Researcher: The target is the twitching motility protein PilT from Methylobacterium.

Target sequence: MTTDLVFVDTNVFLYARDDRYPDKQRTVTHWLATLAAREALVVSPQVIGEIHNAVLRGKVAVDSAEMRRMTLELQPFSQGATDLELITRAWSIRTETTFQWWDCIILAAATRAGCRYLLSEDYQHDRTVRGTTILNPFMVGPEAVVTEH

Starting minibinder sequence: MKKELRLLMAGLVFPGNVELAKEFAKEWLKKNGLTEKDLEYIYKHRDEFIEIVMNTPDTDTSTAREIFERFREMVKERGLDN

This is the structural model for those sequences.
């Protein structure tokens, strides 16, 4: 019936393309498939941009055609703009926390989109910021966010 | 974009590993009358599949199966499935 939205952090998508860590790749693929099937997957333009930045820095080896495909594949799940309201929200989060600036932008995007969860390896699992609870995809599976239909 | 195409794009195609996608897509494939071979075909012709998805307007009432058949016809018409 009601679906809890899950904002997905950049590194989740990078692990999905990273054959060096096959167990993590499998885990995040399961998460992505589940969230997409339940219409719960949310990203922002900033996440897509960070994926591209990781490619440009050599973190994931893909050519330009593959980079374009990645953008097109995620575009339908992207919400919001990096506007002044988002920046103001991120600043507010930064004054309450010790998160780095880009992390505050991610949290601002997730909370503005109304996401119950933020899926990320990079923060303390189960920490809640402004009503959004951070889940580590390698500590819990997608069943943790599945609600009844 | 249609729900079924969103699943295919982000959940099944974006990860780039068709064997993992088959594993996690079994129920979705069955529900939509598609097979694991159909998913392999999508992976083989990713550019054409992305093209069909991006050119299908949100107002299109076609099912995922019907859109897959259009994609298959396009691939054949272009001589790409020899």
């Amino acid at each position: 019936m009601t679906t809890d939205l899950v904002f997905v952090d950049t590194n989740v998508f990078l692990y999905a393309r990273d054959d060096r860590y096959p167990d993590k790749q499998r885990t995040v693929t399961h998460w992505l498939a589940t969230l997409a099937a339940r219409e719960a997957l949310v990203v922002s333009p900033q996440v897509i941009g960070e994926i591209h930045n990781a490619v440009l820095r050599g973190k994931v080896a893909v050519d330009s055609a593959e980079m374009r495909r990645m953008t097109l594949e995620l575009q339908p799940f992207s919400q919001g703009a990096t506007d002044l309201e988002l920046i103001t929200r991120a600043w507010s989060i930064r004054t309450e926390t010790t998160f780095q600036w880009w992390d505050c932008i991610i949290l601002a995007a997730a909370t503005r989109a109304g996401c119950r969860y933020l899926l990320s390896e990079d923060y303390q699992h189960d920490r809640t910021v402004r009503g959004t609870t951070i889940l580590n995809p390698f500590m819990v599976g997608p069943e943790a966010v599945v609600t009844e239909h | 974009m249609k729900k079924e195409l969103r699943l295919l794009m982000a959940g099944l195609v974006f990860p780039g590993n068709v064997e993992l996608a088959k594993e996690f897509a079994k129920e979705w494939l069955k529900k939509n009358g598609l097979t694991e071979k159909d998913l392999e075909y999508i992976y083989k012709h990713r550019d054409e599949f992305i093209e069909i998805v991006m050119n299908t307007p949100d107002t299109d009432t076609s099912t995922a199966r019907e859109i897959f058949e259009r994609f298959r016809e396009m691939v054949k018409e272009r001589g790409l499935d020899n």

Modeller: All structures and changes in binding described here are computed predictions, not laboratory measurements.

Researcher: The first round changes the binder from L to D at position 20 and E to N at position 23. What happens?

Modeller: The pair is predicted to diminish binding sharply. In the starting design, both residues sit in helix 2, where L20 rests against the target's Q25, R26 and T29, and E23 forms a salt bridge with R26. The variant cannot be placed reliably on the target. Losing a hydrophobic contact and a charge pair together is a plausible cause. The starting design remains the template, the best design so far, on which each round builds.

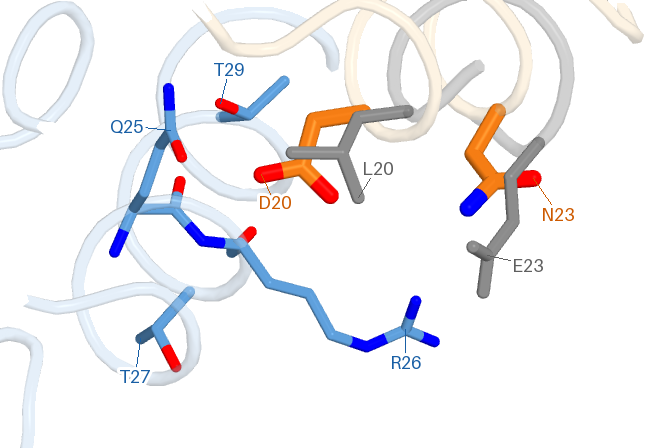
L to D at position 20 and E to N at position 23, with old side chains gray, new ones orange, and target residues Q25, R26 and T29 blue. Each close-up shows one of several predicted models, with close polar atoms joined by dashes; the discussion ignores those that don't recur across predictions.

Researcher: What about E to K at position 23 with D to E at position 47?

Modeller: That variant is far less likely to bind, by the model, and has no dependable pose. The template's E23 pairs with target R26, and its D47, in helix 4, with target R69. Glutamate preserves the charge at 47, while lysine reverses it at 23, so repulsion from R26 is the likelier culprit, though this round does not separate them.

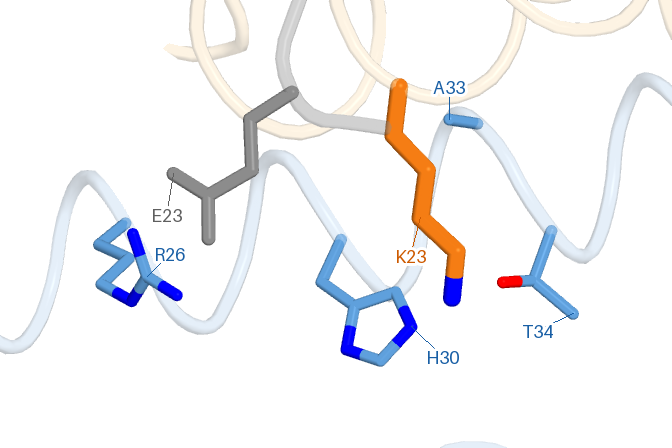
E to K at position 23, with target residues R26, H30 and A33.

Researcher: And L to Q at position 20 with F to M at position 24?

Modeller: These are predicted to diminish binding greatly. The binder's L20 and F24 together cover the target helix at Q25, R26, T29 and H30. Glutamine is polar and methionine lacks the flat ring, so that cover may loosen, but the variant's placement is too uncertain to tell.

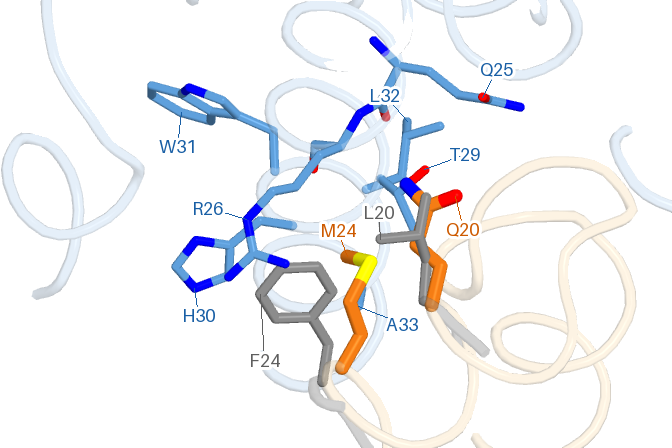
L to Q at position 20 and F to M at position 24, with target residues Q25, R26, T29 and H30.

Researcher: How does R to Y at position 6 fare alongside F to Y at position 24?

Modeller: By the model, the design is much less likely to bind. The template's R6, in helix 1, lies against target P76 and F77, and its F24 against R26, T29 and H30. One replacement trades a flexible, charged chain for a ring, and the other adds a hydroxyl. No trustworthy pose emerges to show which matters.

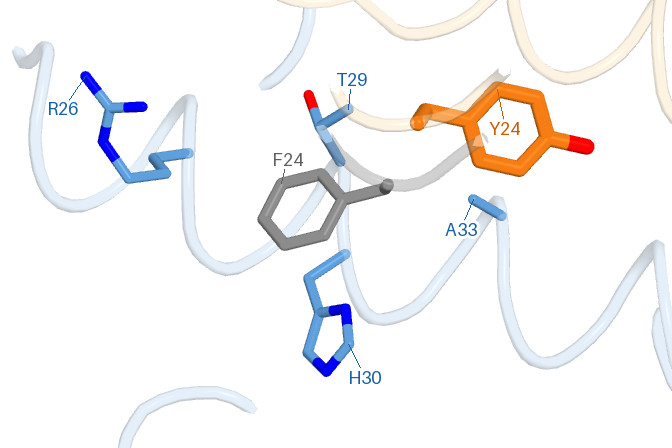
F to Y at position 24, with target residues R26, T29, H30 and A33.

Researcher: What does V to K at position 13 do alone?

Modeller: It is predicted to diminish binding steeply, leaving no reliable pose. The binder's V13, in helix 1, only grazes target E73. Lysine might seem a good partner for that acid, but the target's R17 and R69 are also nearby and may repel a long, positive side chain.

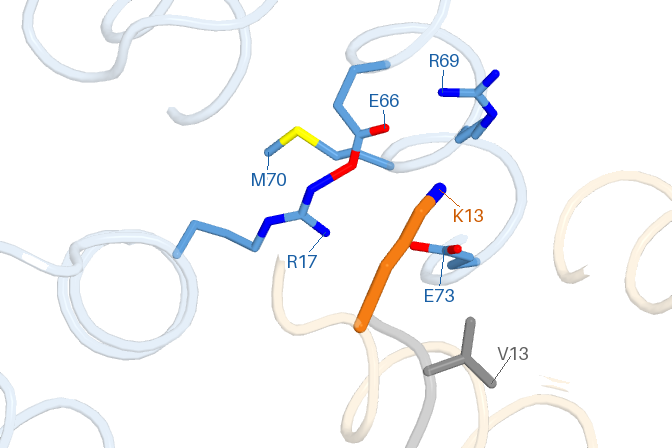
V to K at position 13, with target residues R17, R69 and E73.

Researcher: And E to D at position 23?

Modeller: The variant is less likely to bind, by the model, and its placement is uncertain. Aspartate keeps the negative charge but is one carbon shorter, which suggests that the salt bridge from the binder's E23 to target R26 depends on reach as well as charge.

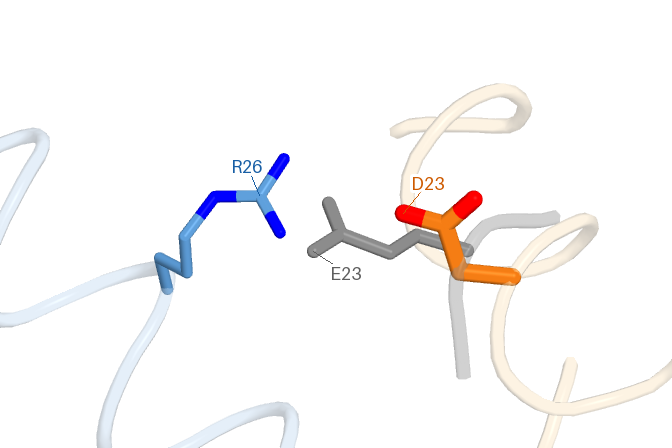
E to D at position 23, with target residue R26.

Researcher: Next come L to Q at position 7 and A to N at position 25.

Modeller: Together they are predicted to boost binding greatly. In helix 1, L7 lies against target A36 and A37, whereas Q7 meets P76 and F77 and hydrogen-bonds to the P76 backbone. In helix 2, A25 has no steady contact, and N25 just brushes target A33.

Other contacts shift too. The binder's V13 settles against target E73, its F14 trades packing on R17 and M70 for L41 and F77, and its A10 leaves F77. The glutamine amide may anchor helix 1 in a better position, although neither replacement is tested alone. Both enter the template.

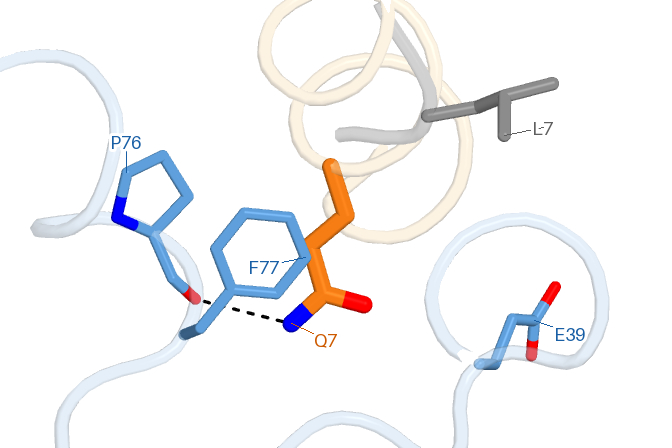
L to Q at position 7, with target residues E39, P76 and F77.

Researcher: On that template, what comes of P to Y at position 15?

Modeller: It is predicted to diminish binding. P15, in the loop after the binder's first helix, sits against target T29, while tyrosine merely skims R17. Proline probably supplies both a snug contact and a restrained loop shape that the larger ring cannot reproduce.

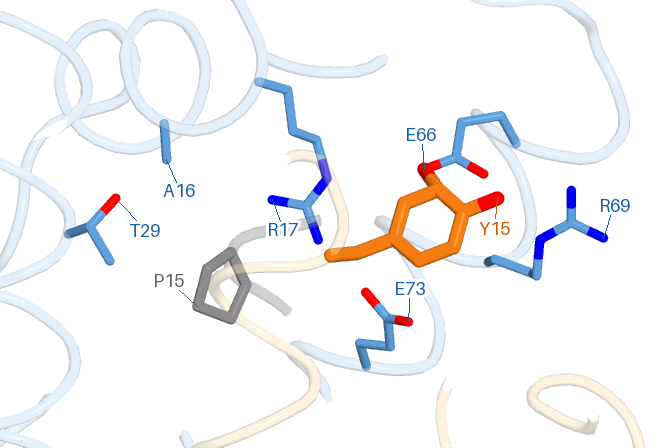
P to Y at position 15, with target residues A16, R17 and T29.

Researcher: How about N to M at position 25 and D to G at position 47?

Modeller: By the model, this design is less likely to bind. M25 makes fuller contact with target A33 than N25 does, but G47 gives up the salt bridge to target R69 and hardly reaches it. That loss, perhaps with glycine's tendency to loosen helices, seems to outweigh the added packing.

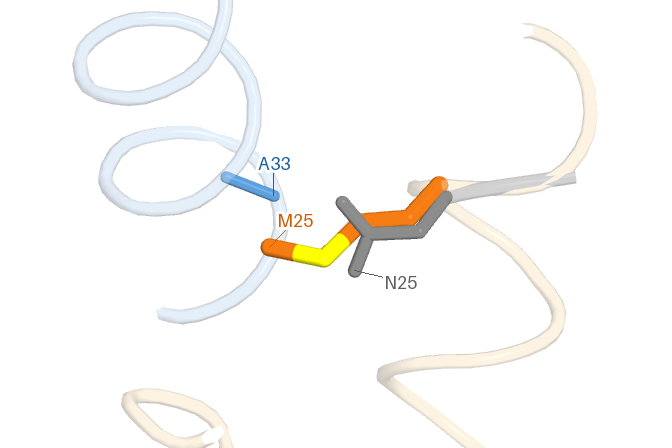
N to M at position 25, with target residue A33.

Researcher: What is the result of E to W at position 23?

Modeller: This replacement is predicted to diminish binding severely, and no credible pose remains. Tryptophan can stack against arginine, but it cannot replace the charge pair with target R26. Taken with the aspartate result, this points to a need for an acid of glutamate's length.

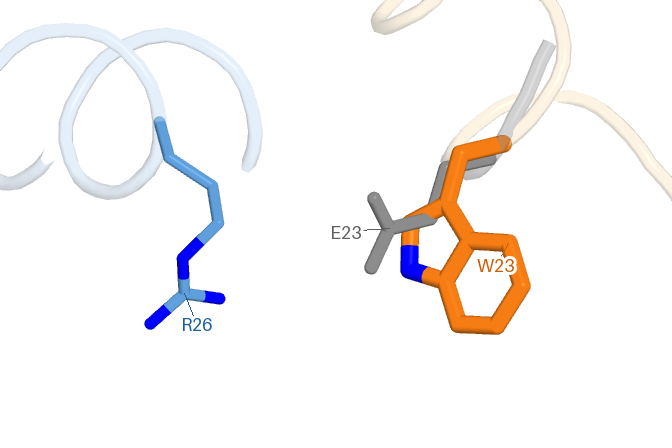
E to W at position 23, with target residue R26.

Researcher: And G to F at position 11 with F to K at position 14?

Modeller: That binder is far less likely to bind, by the model. In helix 1, G11 scarcely meets target F77, and F11 gains a contact with A36. K14 keeps the backbone hydrogen bond to target R17 but loses all of F14's packing against L32, A36, L41, E73 and F77. A charge probably suits this largely hydrophobic patch poorly, though added bulk at 11 may also contribute.

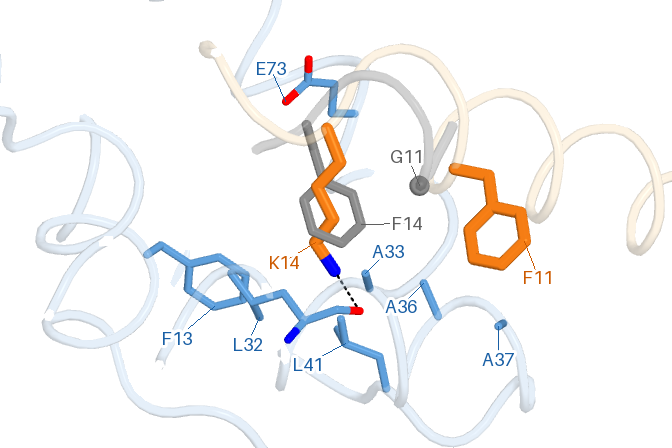
G to F at position 11 and F to K at position 14, with target residues L32, A36, L41 and E73.

Researcher: What follows from R to L at position 6?

Modeller: It is predicted to diminish binding. Either side chain touches target P76, so the differences lie elsewhere. The binder gains a salt bridge from K3 to target E39, plus packing from A10 to F77 and from F14 to M70. Meanwhile its V13 loses E73, and its F14 loses L41 and F77. Helix 1 may sit less favorably, but these mixed changes give no clear explanation.

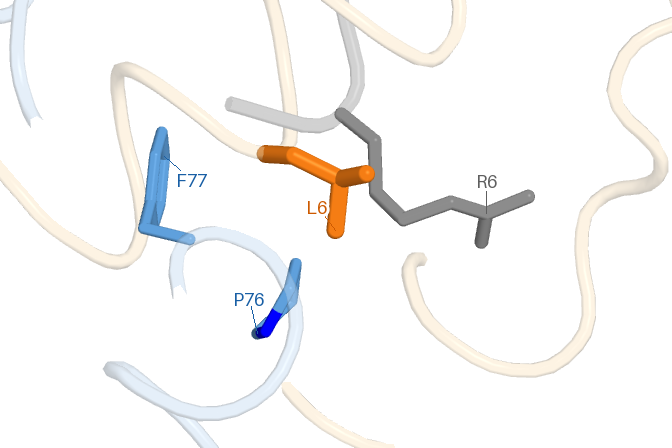
R to L at position 6, with target residues P76 and F77.

Researcher: Take F to Q at position 24 with R to D at position 46.

Modeller: The result is much less likely to bind, by the model, with no settled pose. Glutamine removes the ring that lies on target R26, T29 and H30. The template's R46, in helix 4, bridges to target E66 and E73, despite sitting near the positive R17 and against R69. Aspartate would presumably be repelled by those two acids, so either replacement could be costly.

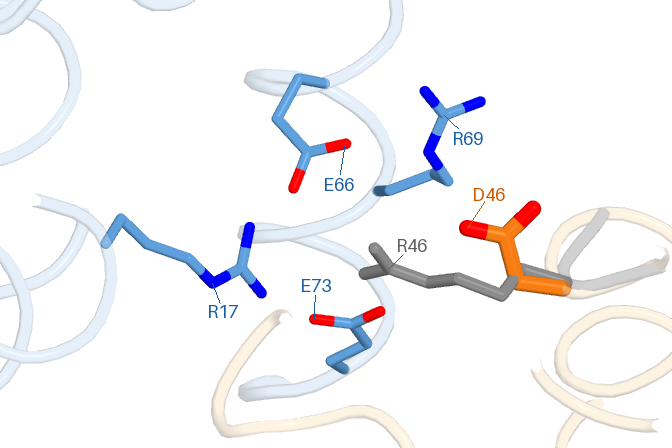
R to D at position 46, with target residues R17, E66, R69 and E73.

Researcher: What about G to W at position 16 and L to K at position 20?

Modeller: They are predicted to diminish binding heavily, and the variant's position on the target is unresolved. The binder's G16 is a loop residue in only faint contact with target R17. Tryptophan may crowd that turn, while lysine puts a positive charge where L20 nestles against target Q25, R26 and T29.

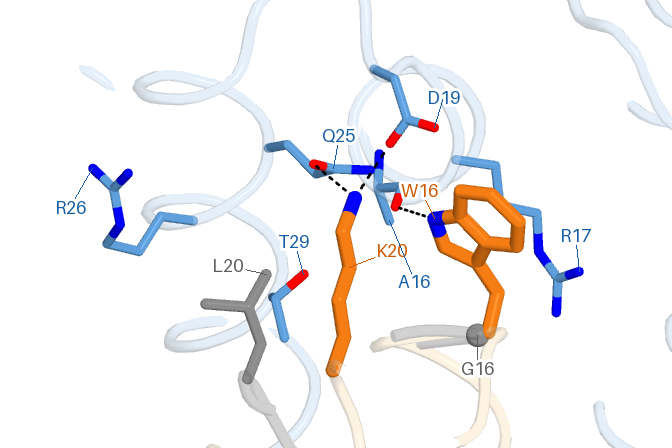
G to W at position 16 and L to K at position 20, with target residues A16, R17, Q25, R26 and T29.

Researcher: And L to H at position 20 with R to T at position 46?

Modeller: By the model, this pair makes the design far less likely to bind. Histidine is more polar than the leucine lying on target Q25, R26 and T29, and short, neutral threonine cannot form arginine's salt bridges to target E66 and E73. Both losses are plausible causes, but there is no reliable pose to check them against.

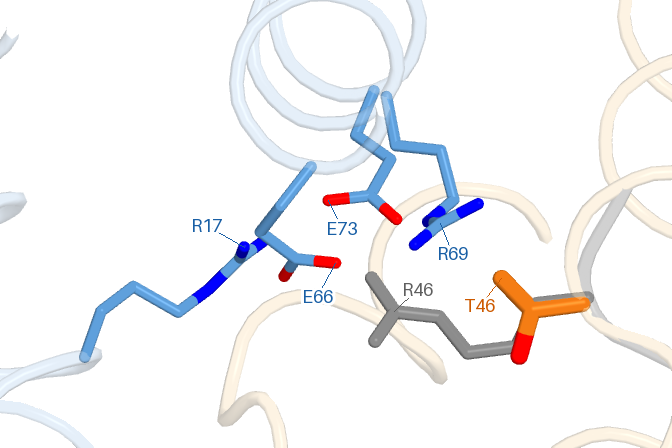
R to T at position 46, with target residues R17, E66, R69 and E73.

Researcher: How does R to Y at position 6 do with L to Y at position 20?

Modeller: The combination is predicted to diminish binding sharply. Where the binder's R6 touches target P76, Y6 lies against A36, E39, L41 and F77 and hydrogen-bonds to the L41 backbone. Y20 keeps leucine's partners and adds a hydrogen bond to the backbone of target P22, and the binder's Q7 picks up target A37. These richer contacts do not explain the outcome.

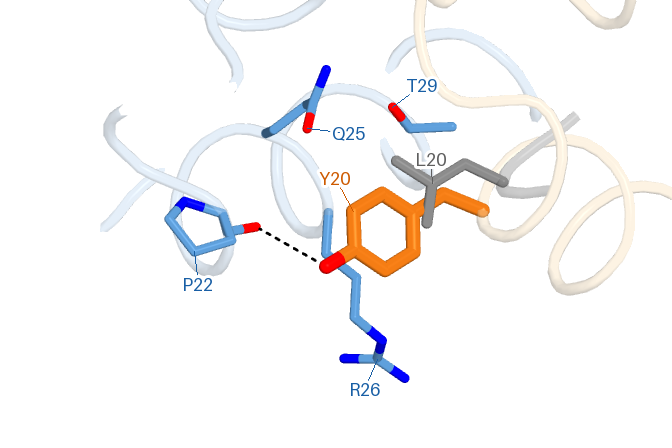
L to Y at position 20, with target residues P22, Q25, R26 and T29.

Researcher: What of G to P at position 16 with F to Y at position 24?

Modeller: That design is much less likely to bind, by the model. Like glycine, P16 grazes target R17, and it also skims A16, Q25 and T29. Y24 keeps target T29 and H30 but exchanges R26 for A33. The binder's unchanged L20 loses its hold on Q25, R26 and T29, suggesting that one or both replacements displace the start of helix 2.

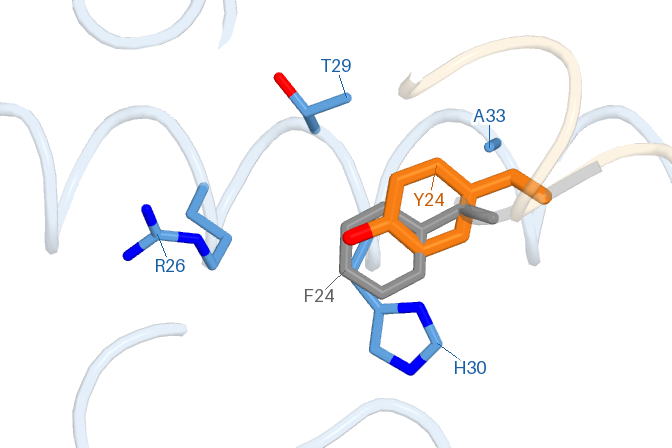
F to Y at position 24, with target residues R26, T29, H30 and A33.

Researcher: What happens with F to I at position 14?

Modeller: It is predicted to boost binding. Isoleucine retains the backbone hydrogen bond to target R17 and the contacts with L32, E73 and F77, while exchanging A36 and L41 for the target's F13 and L74. The binder's A10 also regains target F77. A smaller, branched hydrophobic side chain appears to fit this patch better than the ring. I14 joins the template.

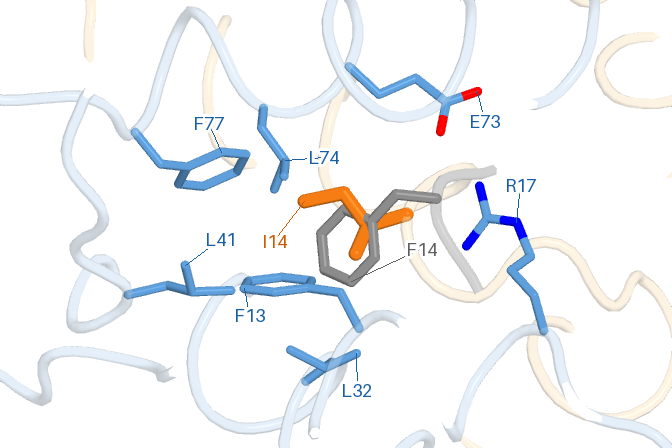
F to I at position 14, with target residues F13, R17, L32, L74 and F77.

Researcher: And D to Q at position 47 with M to I at position 54?

Modeller: The design is more likely to bind, by the model. In helix 4, Q47 lies against target R69 in place of the salt bridge, and I54 contacts target L72 where methionine meets Q75 and P76. The binder's V13 gains a backbone hydrogen bond to target R17, and its G16 bonds backbone to backbone with target A16. Its I14 lets go of L32 and E73, and its R46 stops packing against R69. The new hydrogen bonds may reflect better seating, but neither replacement can be credited alone. Both are kept.

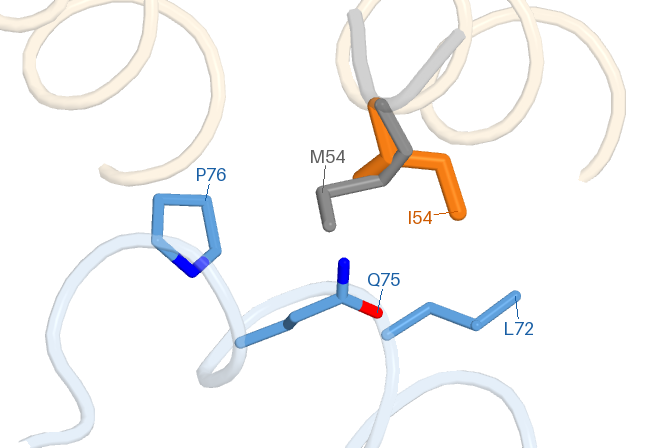
M to I at position 54, with target residues L72, Q75 and P76.

Researcher: Which design ranks highest overall?

Modeller: The one carrying Q7, I14, N25, Q47 and I54. By the model, it is far more likely to bind than the starting design, and its interface is predicted with confidence.

Its sequence: MKKELRQLMAGLVIPGNVELAKEFNKEWLKKNGLTEKDLEYIYKHRQEFIEIVINTPDTDTSTAREIFERFREMVKERGLDN

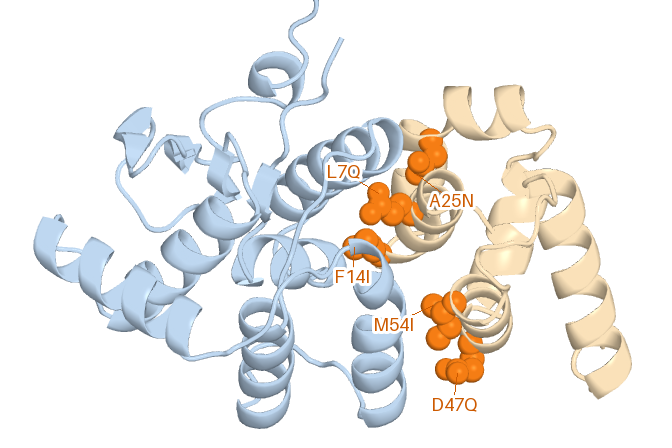
The whole final complex, with the target pale blue, the binder pale orange, and side chains that differ from the start as orange spheres.

Researcher: So what does this target want from a binder?

Modeller: On helix 1, the predictions favor a branched hydrophobic residue at 14 for the target's F13, L74 and F77, and probably glutamine at 7 to bond with the P76 backbone. They prefer arginine to leucine at 6, and valine to lysine at 13. In the following loop, they favor keeping P15 and G16, with the backbone from 13 to 16 bonding to target A16 and R17.

On helix 2, they favor glutamate at 23 to reach target R26, with L20 and F24 covering the surrounding target helix. Every variant at 20 or 24 ranks far lower, although each carries a second replacement. On helix 4, the favored design has arginine at 46 for target E73, glutamine at 47 against R69, and isoleucines at 50 and 54 against L72.

The predictions argue against shortening or removing the acid at 23 and, less directly, against charges at 14 or 20 and the loss of arginine at 46. They also discourage adding aromatic bulk simply to gain contacts, since no variant that introduces a large ring improves on its template.